Researcher: Which surface of the target does the binder cover?

Modeller: Mostly loops, with adjoining strands and short helices, on an oxidoreductase molybdopterin-binding domain-containing protein from Planctomycetales. The binder is a helical miniprotein of 83 residues. Nothing here comes from an assay: structures and effects on binding are all model predictions.

Researcher: The target is MSCDVLVKVDGEVERPLELTFDDLVEIASQFQIADVSQYDSRRPGGAVTLIGLLELAQARPTARHLGLHAAADDFHASIPLEPVRERAFVIYRLDGKSLQASNGGPVRFFIPDHAACHTDEIDECANVKFIDHIELTAEPGYDNRPQDEAAHEALHRNQQSS

The starting binder is QLEPLAPMSPEERARTRAERAERFRRALAEARALVRAGQPGSPRARELLAEMRELAAYSNSLASVLRYLRPYFPWLPPEVFDV

In silico complex, binder last:
């Protein structure tokens, strides 16, 4: 169980990663955040910085976008990398253990201050839960996040069917 | 059906997602009806929001829809819609 790959990191990298819980724990201490709640009191758990993952994978200069994939949830986001490179965390542990699904496991993406990214492509929906794959791409990738129009259509459809 | 002690298959995961989405849609429809009836702060409306939050905790898509609902309940703290 503890030997299972929790998250893959691949794409525009020199060193594709398949990280277990122990691998995430072993990432250098300067990239470890012991308690994310110091940045947002609503978010418990421990994380690694995105910078730490990018350095470990040896991300290429051509990596301009970040694909966040939650296959078990059929949810995929593609966001520009540069605005989040130095802000984002990947939450992977709680109470000394791997992150359970009820807490957004196996890993959960977190951007502490969305407004500072200054782009509509990065919103609260980019804090993807249940991530099993982080993909670095040269161009924007697959993104199936609900749009405001899709949510509005769902609300309108419910009114009509009643 | 989900097994509490075993991992879900892809088919079981898809079924569970569909079931959660359907429950969410029903809760949303009733919540909207209460808003239209002038009862957005009623105990039933609060119960429906709690159910929608619970369902959205298991789904990135439902969490997105829940956040979109924030403007319709401006008296509630923003964290109610953040799961």
């Amino acid at each position: 169980m503890s030997c299972d790959v929790l998250v893959k990191v691949d794409g525009e990298v020199e060193r594709p990663l398949e990280l277990t819980f122990d691998d995430l724990v072993e990432i250098a201490s300067q990239f470890q955040i012991a308690d994310v709640s110091q940045y947002d009191s609503r978010r418990p758990g421990g994380a690694v910085t995105l910078i730490g993952l990018l350095e470990l994978a040896q991300a290429r200069p051509t990596a301009r976008h970040l694909g966040l994939h939650a296959a078990a949830d059929d949810f995929h986001a593609s966001i520009p990398l540069e605005p989040v490179r130095e802000r984002a965390f990947v939450i992977y542990r709680l109470d000394g253990k791997s992150l359970q699904a009820s807490n957004g496991g196996p890993v959960r993406f977190f951007i502490p201050d969305h407004a500072a990214c200054h782009t509509d492509e990065i919103d609260e929906c980019a804090n993807v839960k249940f991530i099993d794959h982080i993909e670095l791409t040269a161009e924007p990738g697959y993104d199936n996040r609900p749009q405001d129009e899709a949510a509005h259509e769902a609300l309108h459809r419910n009114q009509q069917s009643s | 059906q989900l097994e509490p002690l075993a991992p879900m298959s892809p088919e079981e995961r898809a079924r569970t997602r569909a079931e959660r989405a359907e429950r969410f849609r029903r809760a949303l429809a009733e919540a909207r009806a209460l808003v239209r009836a002038g009862q957005p702060g009623s105990p039933r409306a609060r119960e429906l929001l709690a159910e929608m939050r619970e369902l959205a905790a298991y789904s990135n898509s439902l969490a997105s829809v829940l956040r979109y609902l924030r403007p319709y309940f401006p008296w509630l703290p923003p964290e109610v819609f953040d799961v």

Take Arg23Ala+Ala57Arg+Asn60Pro+Arg67Tyr. Binder Arg23 has no lasting contact, Ala57's backbone bonds to target Lys129, Asn60 hydrogen-bonds to target Asp73 and Lys129, and Arg67 pairs with target Glu124. How does this mutant compare with the start?

Modeller: It probably underperforms by far, with no reliable docking, so the start remains the running best. Proline cannot donate asparagine's hydrogen bonds, which may matter, but the other changes could share the blame.

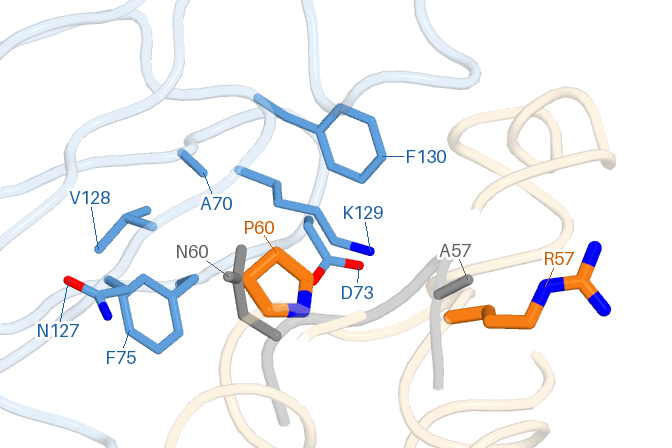
Asn60Pro and Ala57Arg near target Asp73, Phe75 and Lys129, with old side chains gray, new ones orange and target residues blue. Dashes in these pictures mark polar contacts in a single prediction; the discussion ignores those that don't recur across predictions.

Researcher: Ser64, in the binder's third helix, rests against target Pro146. Does Ser64Tyr do anything to binding?

Modeller: Yes, it is predicted to strengthen it, and becomes the running best. Tyrosine packs against target Phe75, Cys125, Arg145 and Pro146 and hydrogen-bonds to Cys125's backbone. The ring likely fills space that serine leaves empty.

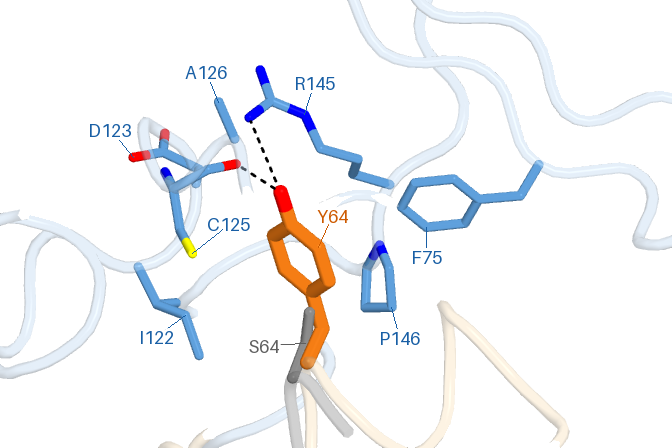
Ser64Tyr among target Phe75, Cys125, Arg145 and Pro146.

Researcher: What is expected of Leu28Phe+Tyr64Phe+Arg70Phe+Val83Thr? Besides that tyrosine, binder Leu28 grazes target Leu155 and Asn158, Arg70 has no regular partner, and Val83's backbone bonds to target Arg108 and Lys129.

Modeller: Probably unchanged binding, so it is not kept. Phe28 meets target Leu155, and Thr83 bonds to the same partners as valine. Phe64 still packs on target Cys125 and Pro146, suggesting the hydroxyl is dispensable, though the other changes might compensate.

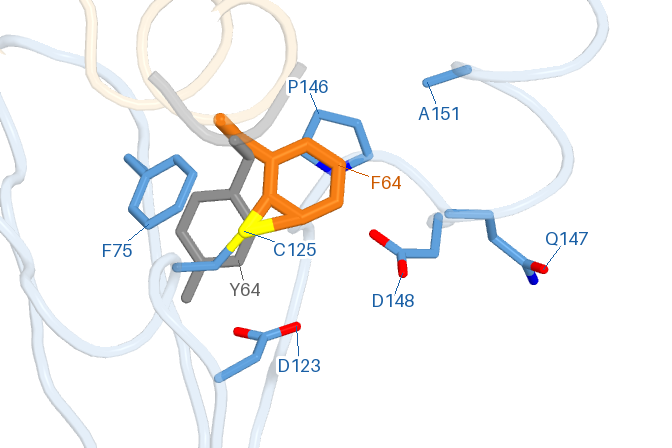
Tyr64Phe beside target Phe75, Cys125 and Pro146.

Researcher: Binder Leu69, in the third helix, lies against target Leu155. Tell me what Leu69Met does to affinity.

Modeller: It lowers predicted affinity and is dropped. Methionine loses the contact, the binder shifts, and its Arg13 and Arg17 stop packing on target Ala72 and Asp73. That repositioning may be the cost.

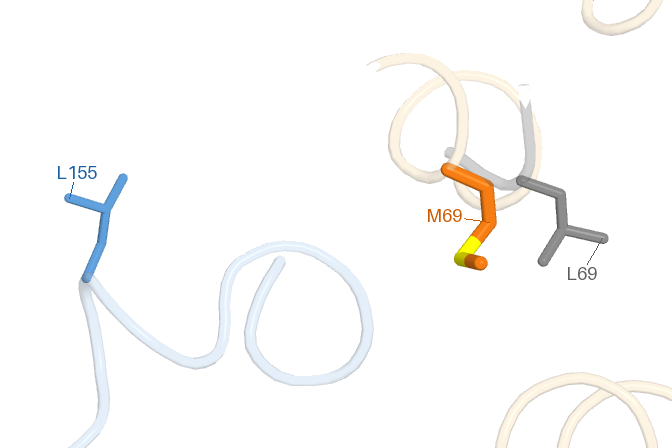
Leu69Met near target Leu155.

Researcher: Glu3, in the binder's opening loop, makes no steady contact. Would Glu3Val disrupt binding?

Modeller: No, it enhances predicted binding and joins Ser64Tyr in the running best. Valine has no partner either, and binder Arg25 comes near the like-charged target Arg157, so the contacts don't explain the gain.

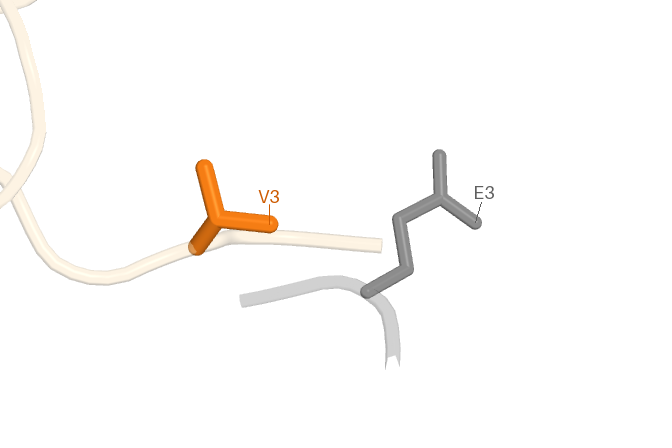
Glu3Val, with the old binder laid onto the new pose and no target residue close enough to draw.

Researcher: Ala57, in the second helix, holds target Lys129 through its backbone. Does Ala57Leu compromise recognition?

Modeller: No, predicted recognition is unaffected, and alanine stays. Leucine keeps the bond, presumably because it needs no particular side chain. Binder Arg67 loses its salt bridge to target Glu124 without evident cost.

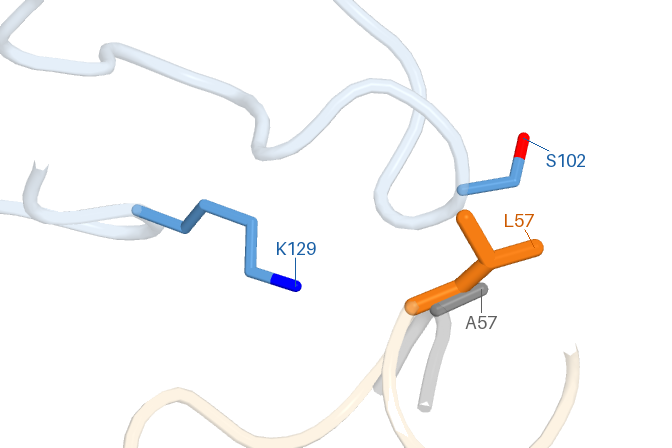
Ala57Leu beside target Ser102 and Lys129.

Researcher: Evaluate Arg17Glu+Arg32Lys+Ala57Leu+Asp82Leu. Binder Arg17 touches target Ala72 and Asp73, Arg32 is now unengaged, Ala57 bonds as before, and Asp82 forms salt bridges with target Arg42 and Arg43.

Modeller: It probably underperforms the running best, which stands. Lys32 reaches target Leu155 and Gln159, but Glu17 puts negative charge by target Asp73, and Leu82 trades the salt bridges for packing on target Glu124. With Ala57Leu neutral alone, those charge changes are plausible causes.

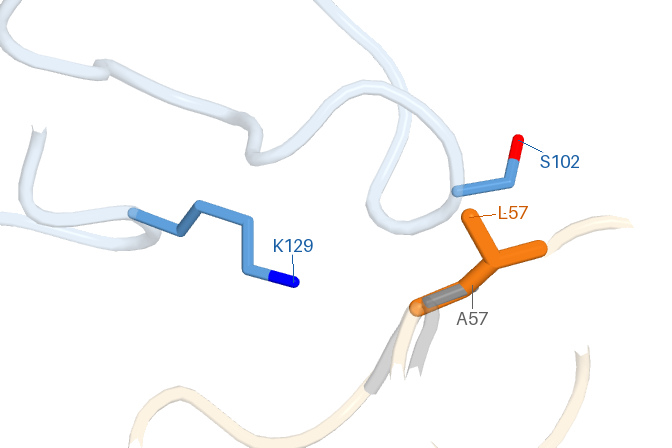
Ala57Leu in this combined mutant, near target Ser102 and Lys129.

Researcher: Glu79, in the binder's tail, leans on target Arg42. Does Glu79Gln affect binding at all?

Modeller: Not really, it is predicted to be neutral, and is left out. Glutamine packs there too, so the charge seems unnecessary.

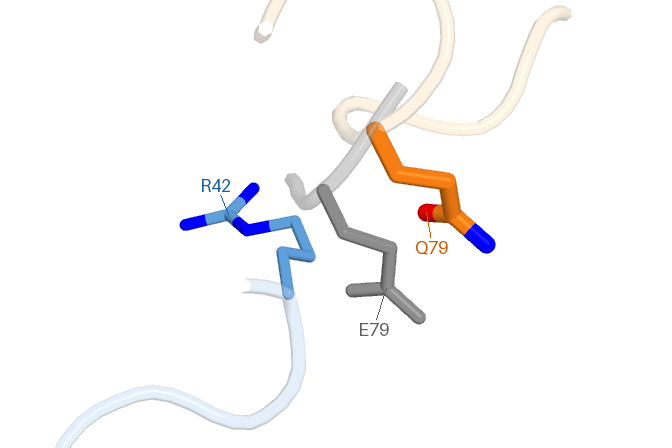
Glu79Gln beside target Arg42.

Researcher: Ala21, in the first helix, has no stable target contact. What is the expected outcome of Ala21Asn?

Modeller: Probably diminished binding, so alanine remains. Asparagine gains no partner, and binder Arg17 stops packing on target Asp73. Asparagine suits helices less well than alanine, which might unsettle this stretch.

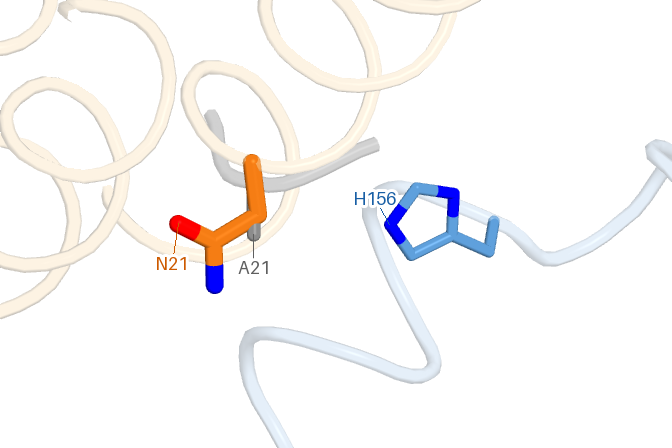
Ala21Asn near target His156.

Researcher: Binder Pro4 touches target Ala101, Arg17 meets target Ala72 and Asp73, Ala21 is free, and Asn60 bridges target Asp73 and Lys129. What does Pro4Val+Arg17Met+Ala21Phe+Asn60Ser do to affinity?

Modeller: It lowers predicted affinity sharply and is discarded. No dependable pose emerges. Serine may be too short for asparagine's bridge, though this mutant cannot isolate that.

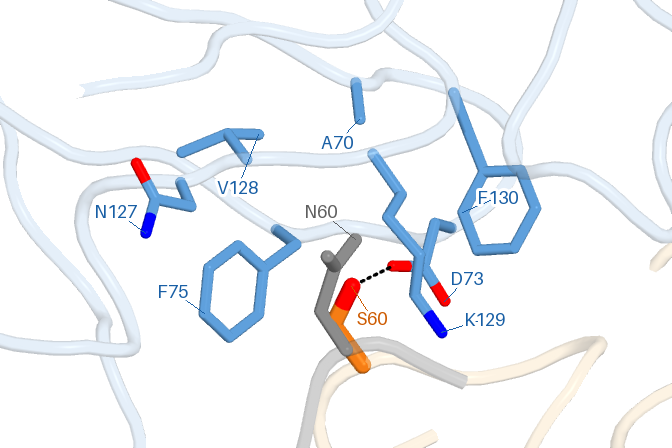
Asn60Ser near target Asp73, Phe75 and Lys129.

Researcher: Would Ala57Ile+Leu62Lys+Glu79Asp+Val83Asp disrupt binding? Binder Ala57 bonds to target Lys129, Val83 to target Arg108 and Lys129, and Glu79 touches target Arg42, while Leu62 has no target partner.

Modeller: Yes, predicted binding is severely disrupted, and the running best holds. The model cannot place this binder with confidence. Lysine at 62 might disturb the binder's own packing, but that is conjecture.

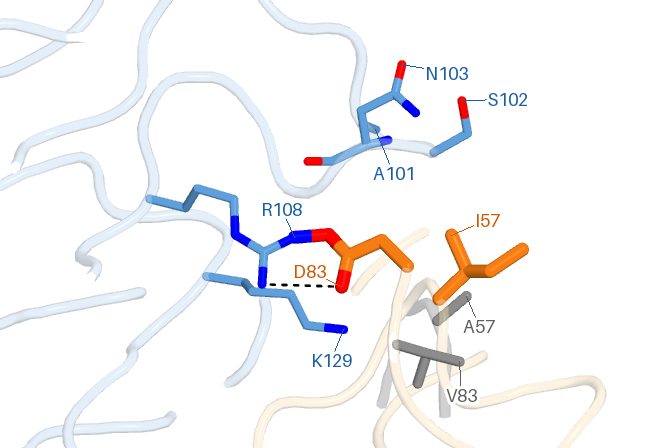
Ala57Ile and Val83Asp near target Ser102, Arg108 and Lys129.

Researcher: Binder Ser61 brushes target Asp73, Phe75 and Pro146, and Arg67 pairs with target Glu124, while Arg36 and Leu69 currently lack steady contacts. Does Arg36Glu+Ser61Arg+Arg67Asn+Leu69Ser compromise recognition?

Modeller: No, predicted recognition improves, making this the running best. The pose shifts, and Arg61 packs on target Phe75 and Pro146 and hydrogen-bonds to target Asn144's backbone. Asn67 gives up the salt bridge, while Glu36 and Ser69 stay unengaged. Arginine's reach is a plausible reason, but the credit belongs to the set.

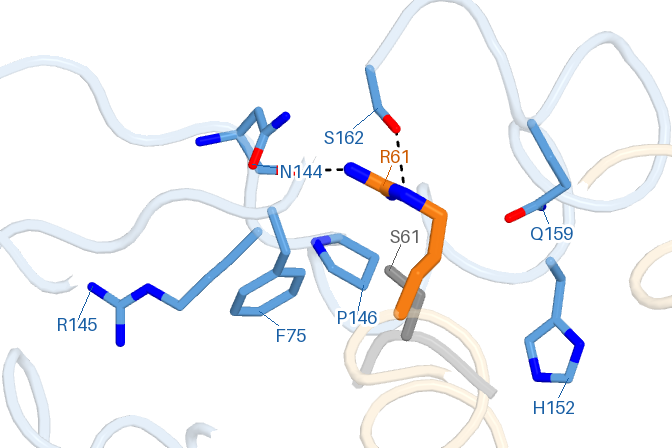
Ser61Arg beside target Phe75, Asn144 and Pro146.

Researcher: Ala57 still offers its backbone to target Lys129. Evaluate Ala57Val.

Modeller: It probably matches the running best, and is not adopted. Valine keeps the bond and adds packing on target Ser102, apparently too little to matter.

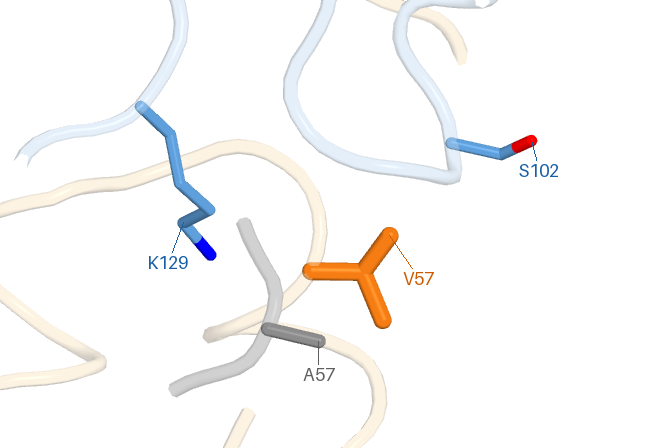
Ala57Val beside target Ser102 and Lys129.

Researcher: Binder Ala6 skims target Ala72, Arg17 bonds to that residue's backbone, and Ala18 and Leu28 have no lasting partners. Does Ala6Ile+Arg17Lys+Ala18Asn+Leu28Tyr do anything to binding?

Modeller: Yes, it weakens predicted binding greatly and is set aside. The binder moves, Lys17 only grazes target Asp73 and Asp74, and the other new residues find no partners. Binder Pro4 and Arg13 also lose their contacts, so a loosened N-terminal region may be responsible.

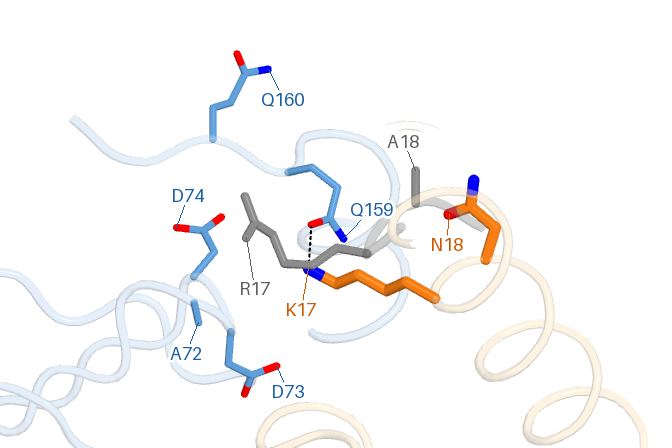
Arg17Lys and Ala18Asn near target Ala72, Asp73 and Asp74.

Researcher: The binder's terminal Val83 bonds to target Arg108 through its backbone. What is expected of Val83Trp?

Modeller: Probably diminished binding, so valine stays. Tryptophan adds contacts with target Phe75, Glu124, Cys125, Asn127 and Lys129, but the pose shifts and binder Tyr64 leaves target Phe75 and Arg145. The bulky ring seems to compete with better interactions.

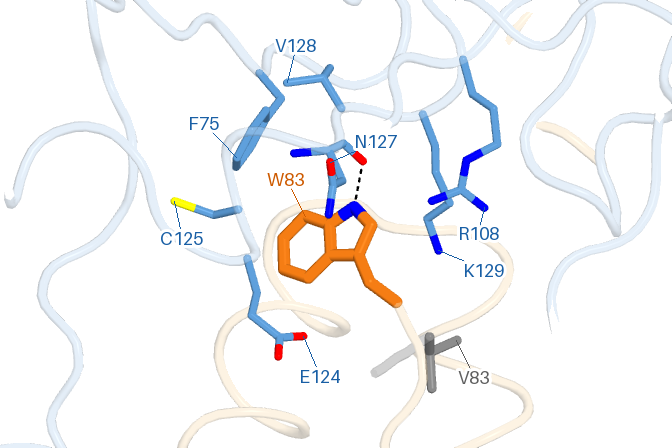
Val83Trp among target Phe75, Arg108, Cys125 and Lys129.

Researcher: Binder Asn60 hydrogen-bonds to target Asp73 and Lys129 and packs on target Phe75, Val128 and Phe130. Tell me what Asn60Arg does to affinity.

Modeller: It lowers predicted affinity steeply and is not retained. Arginine keeps the backbone bond to target Asp73 but loses the other hydrogen bonds and brings positive charge near target Lys129. The binder shifts, breaking its Ala56 bond to that lysine. The site likely needs a compact, neutral amide.

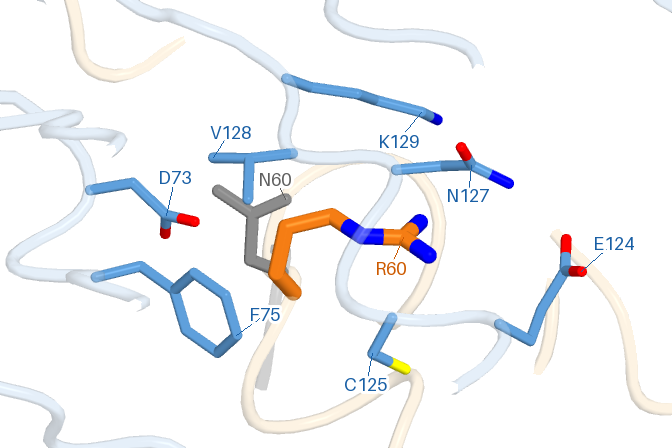
Asn60Arg among target Asp73, Phe75, Val128 and Lys129.

Researcher: Binder Tyr58 packs on target Ser102 and Val65 on target Pro146, while Ala21 and Arg25 are unengaged. Would Ala21Lys+Arg25Lys+Tyr58Asp+Val65Ile disrupt binding?

Modeller: Yes, predicted binding suffers, and the mutant is dropped. Neither lysine finds a partner, Asp58 and Ile65 make only glancing contact, and binder Arg13 and Arg17 release target Ala72. Lost packing may explain it, though no change is tested alone.

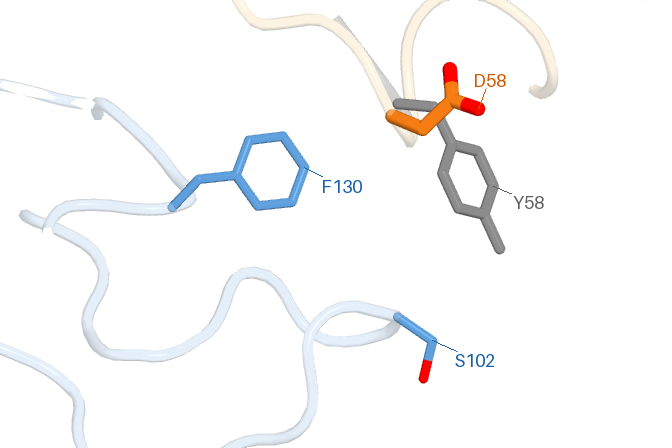
Tyr58Asp near target Ser102 and Phe130.

Researcher: Which design is best overall?

Modeller: The one carrying Glu3Val+Arg36Glu+Ser61Arg+Ser64Tyr+Arg67Asn+Leu69Ser, predicted with a confident interface to bind far better than the start. Its sequence is QLVPLAPMSPEERARTRAERAERFRRALAEARALVEAGQPGSPRARELLAEMRELAAYSNRLAYVLNYSRPYFPWLPPEVFDV

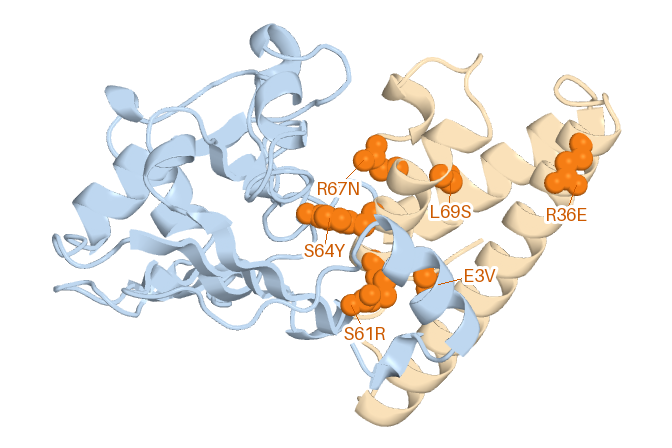
The final complex, with the target pale blue, the binder pale orange and side chains that differ from the start as orange spheres.

Researcher: What does this target want from a binder?

Modeller: The predictions favor a third helix with asparagine at 60, bridging target Asp73 and Lys129, and an aromatic ring at 64 against target Pro146. Arginine at 61 suits the same patch, though it is never tested alone, and binder Val65 and Tyr68 extend the packing. Binder positions 56 and 57 hold target Lys129 by their backbone, with alanine, leucine or valine acceptable at 57.

On less direct evidence, they favor keeping binder Arg13 and Arg17 at target Ala72, Tyr58 at target Ser102, and Asp82 at target Arg42 and Arg43. The charges at binder positions 67 and 79 look dispensable. They disfavor replacing Asn60, putting acid beside target Asp73, asparagine at 21, methionine at 69, and a bulky ring at 83, where added contacts appear to displace more useful ones.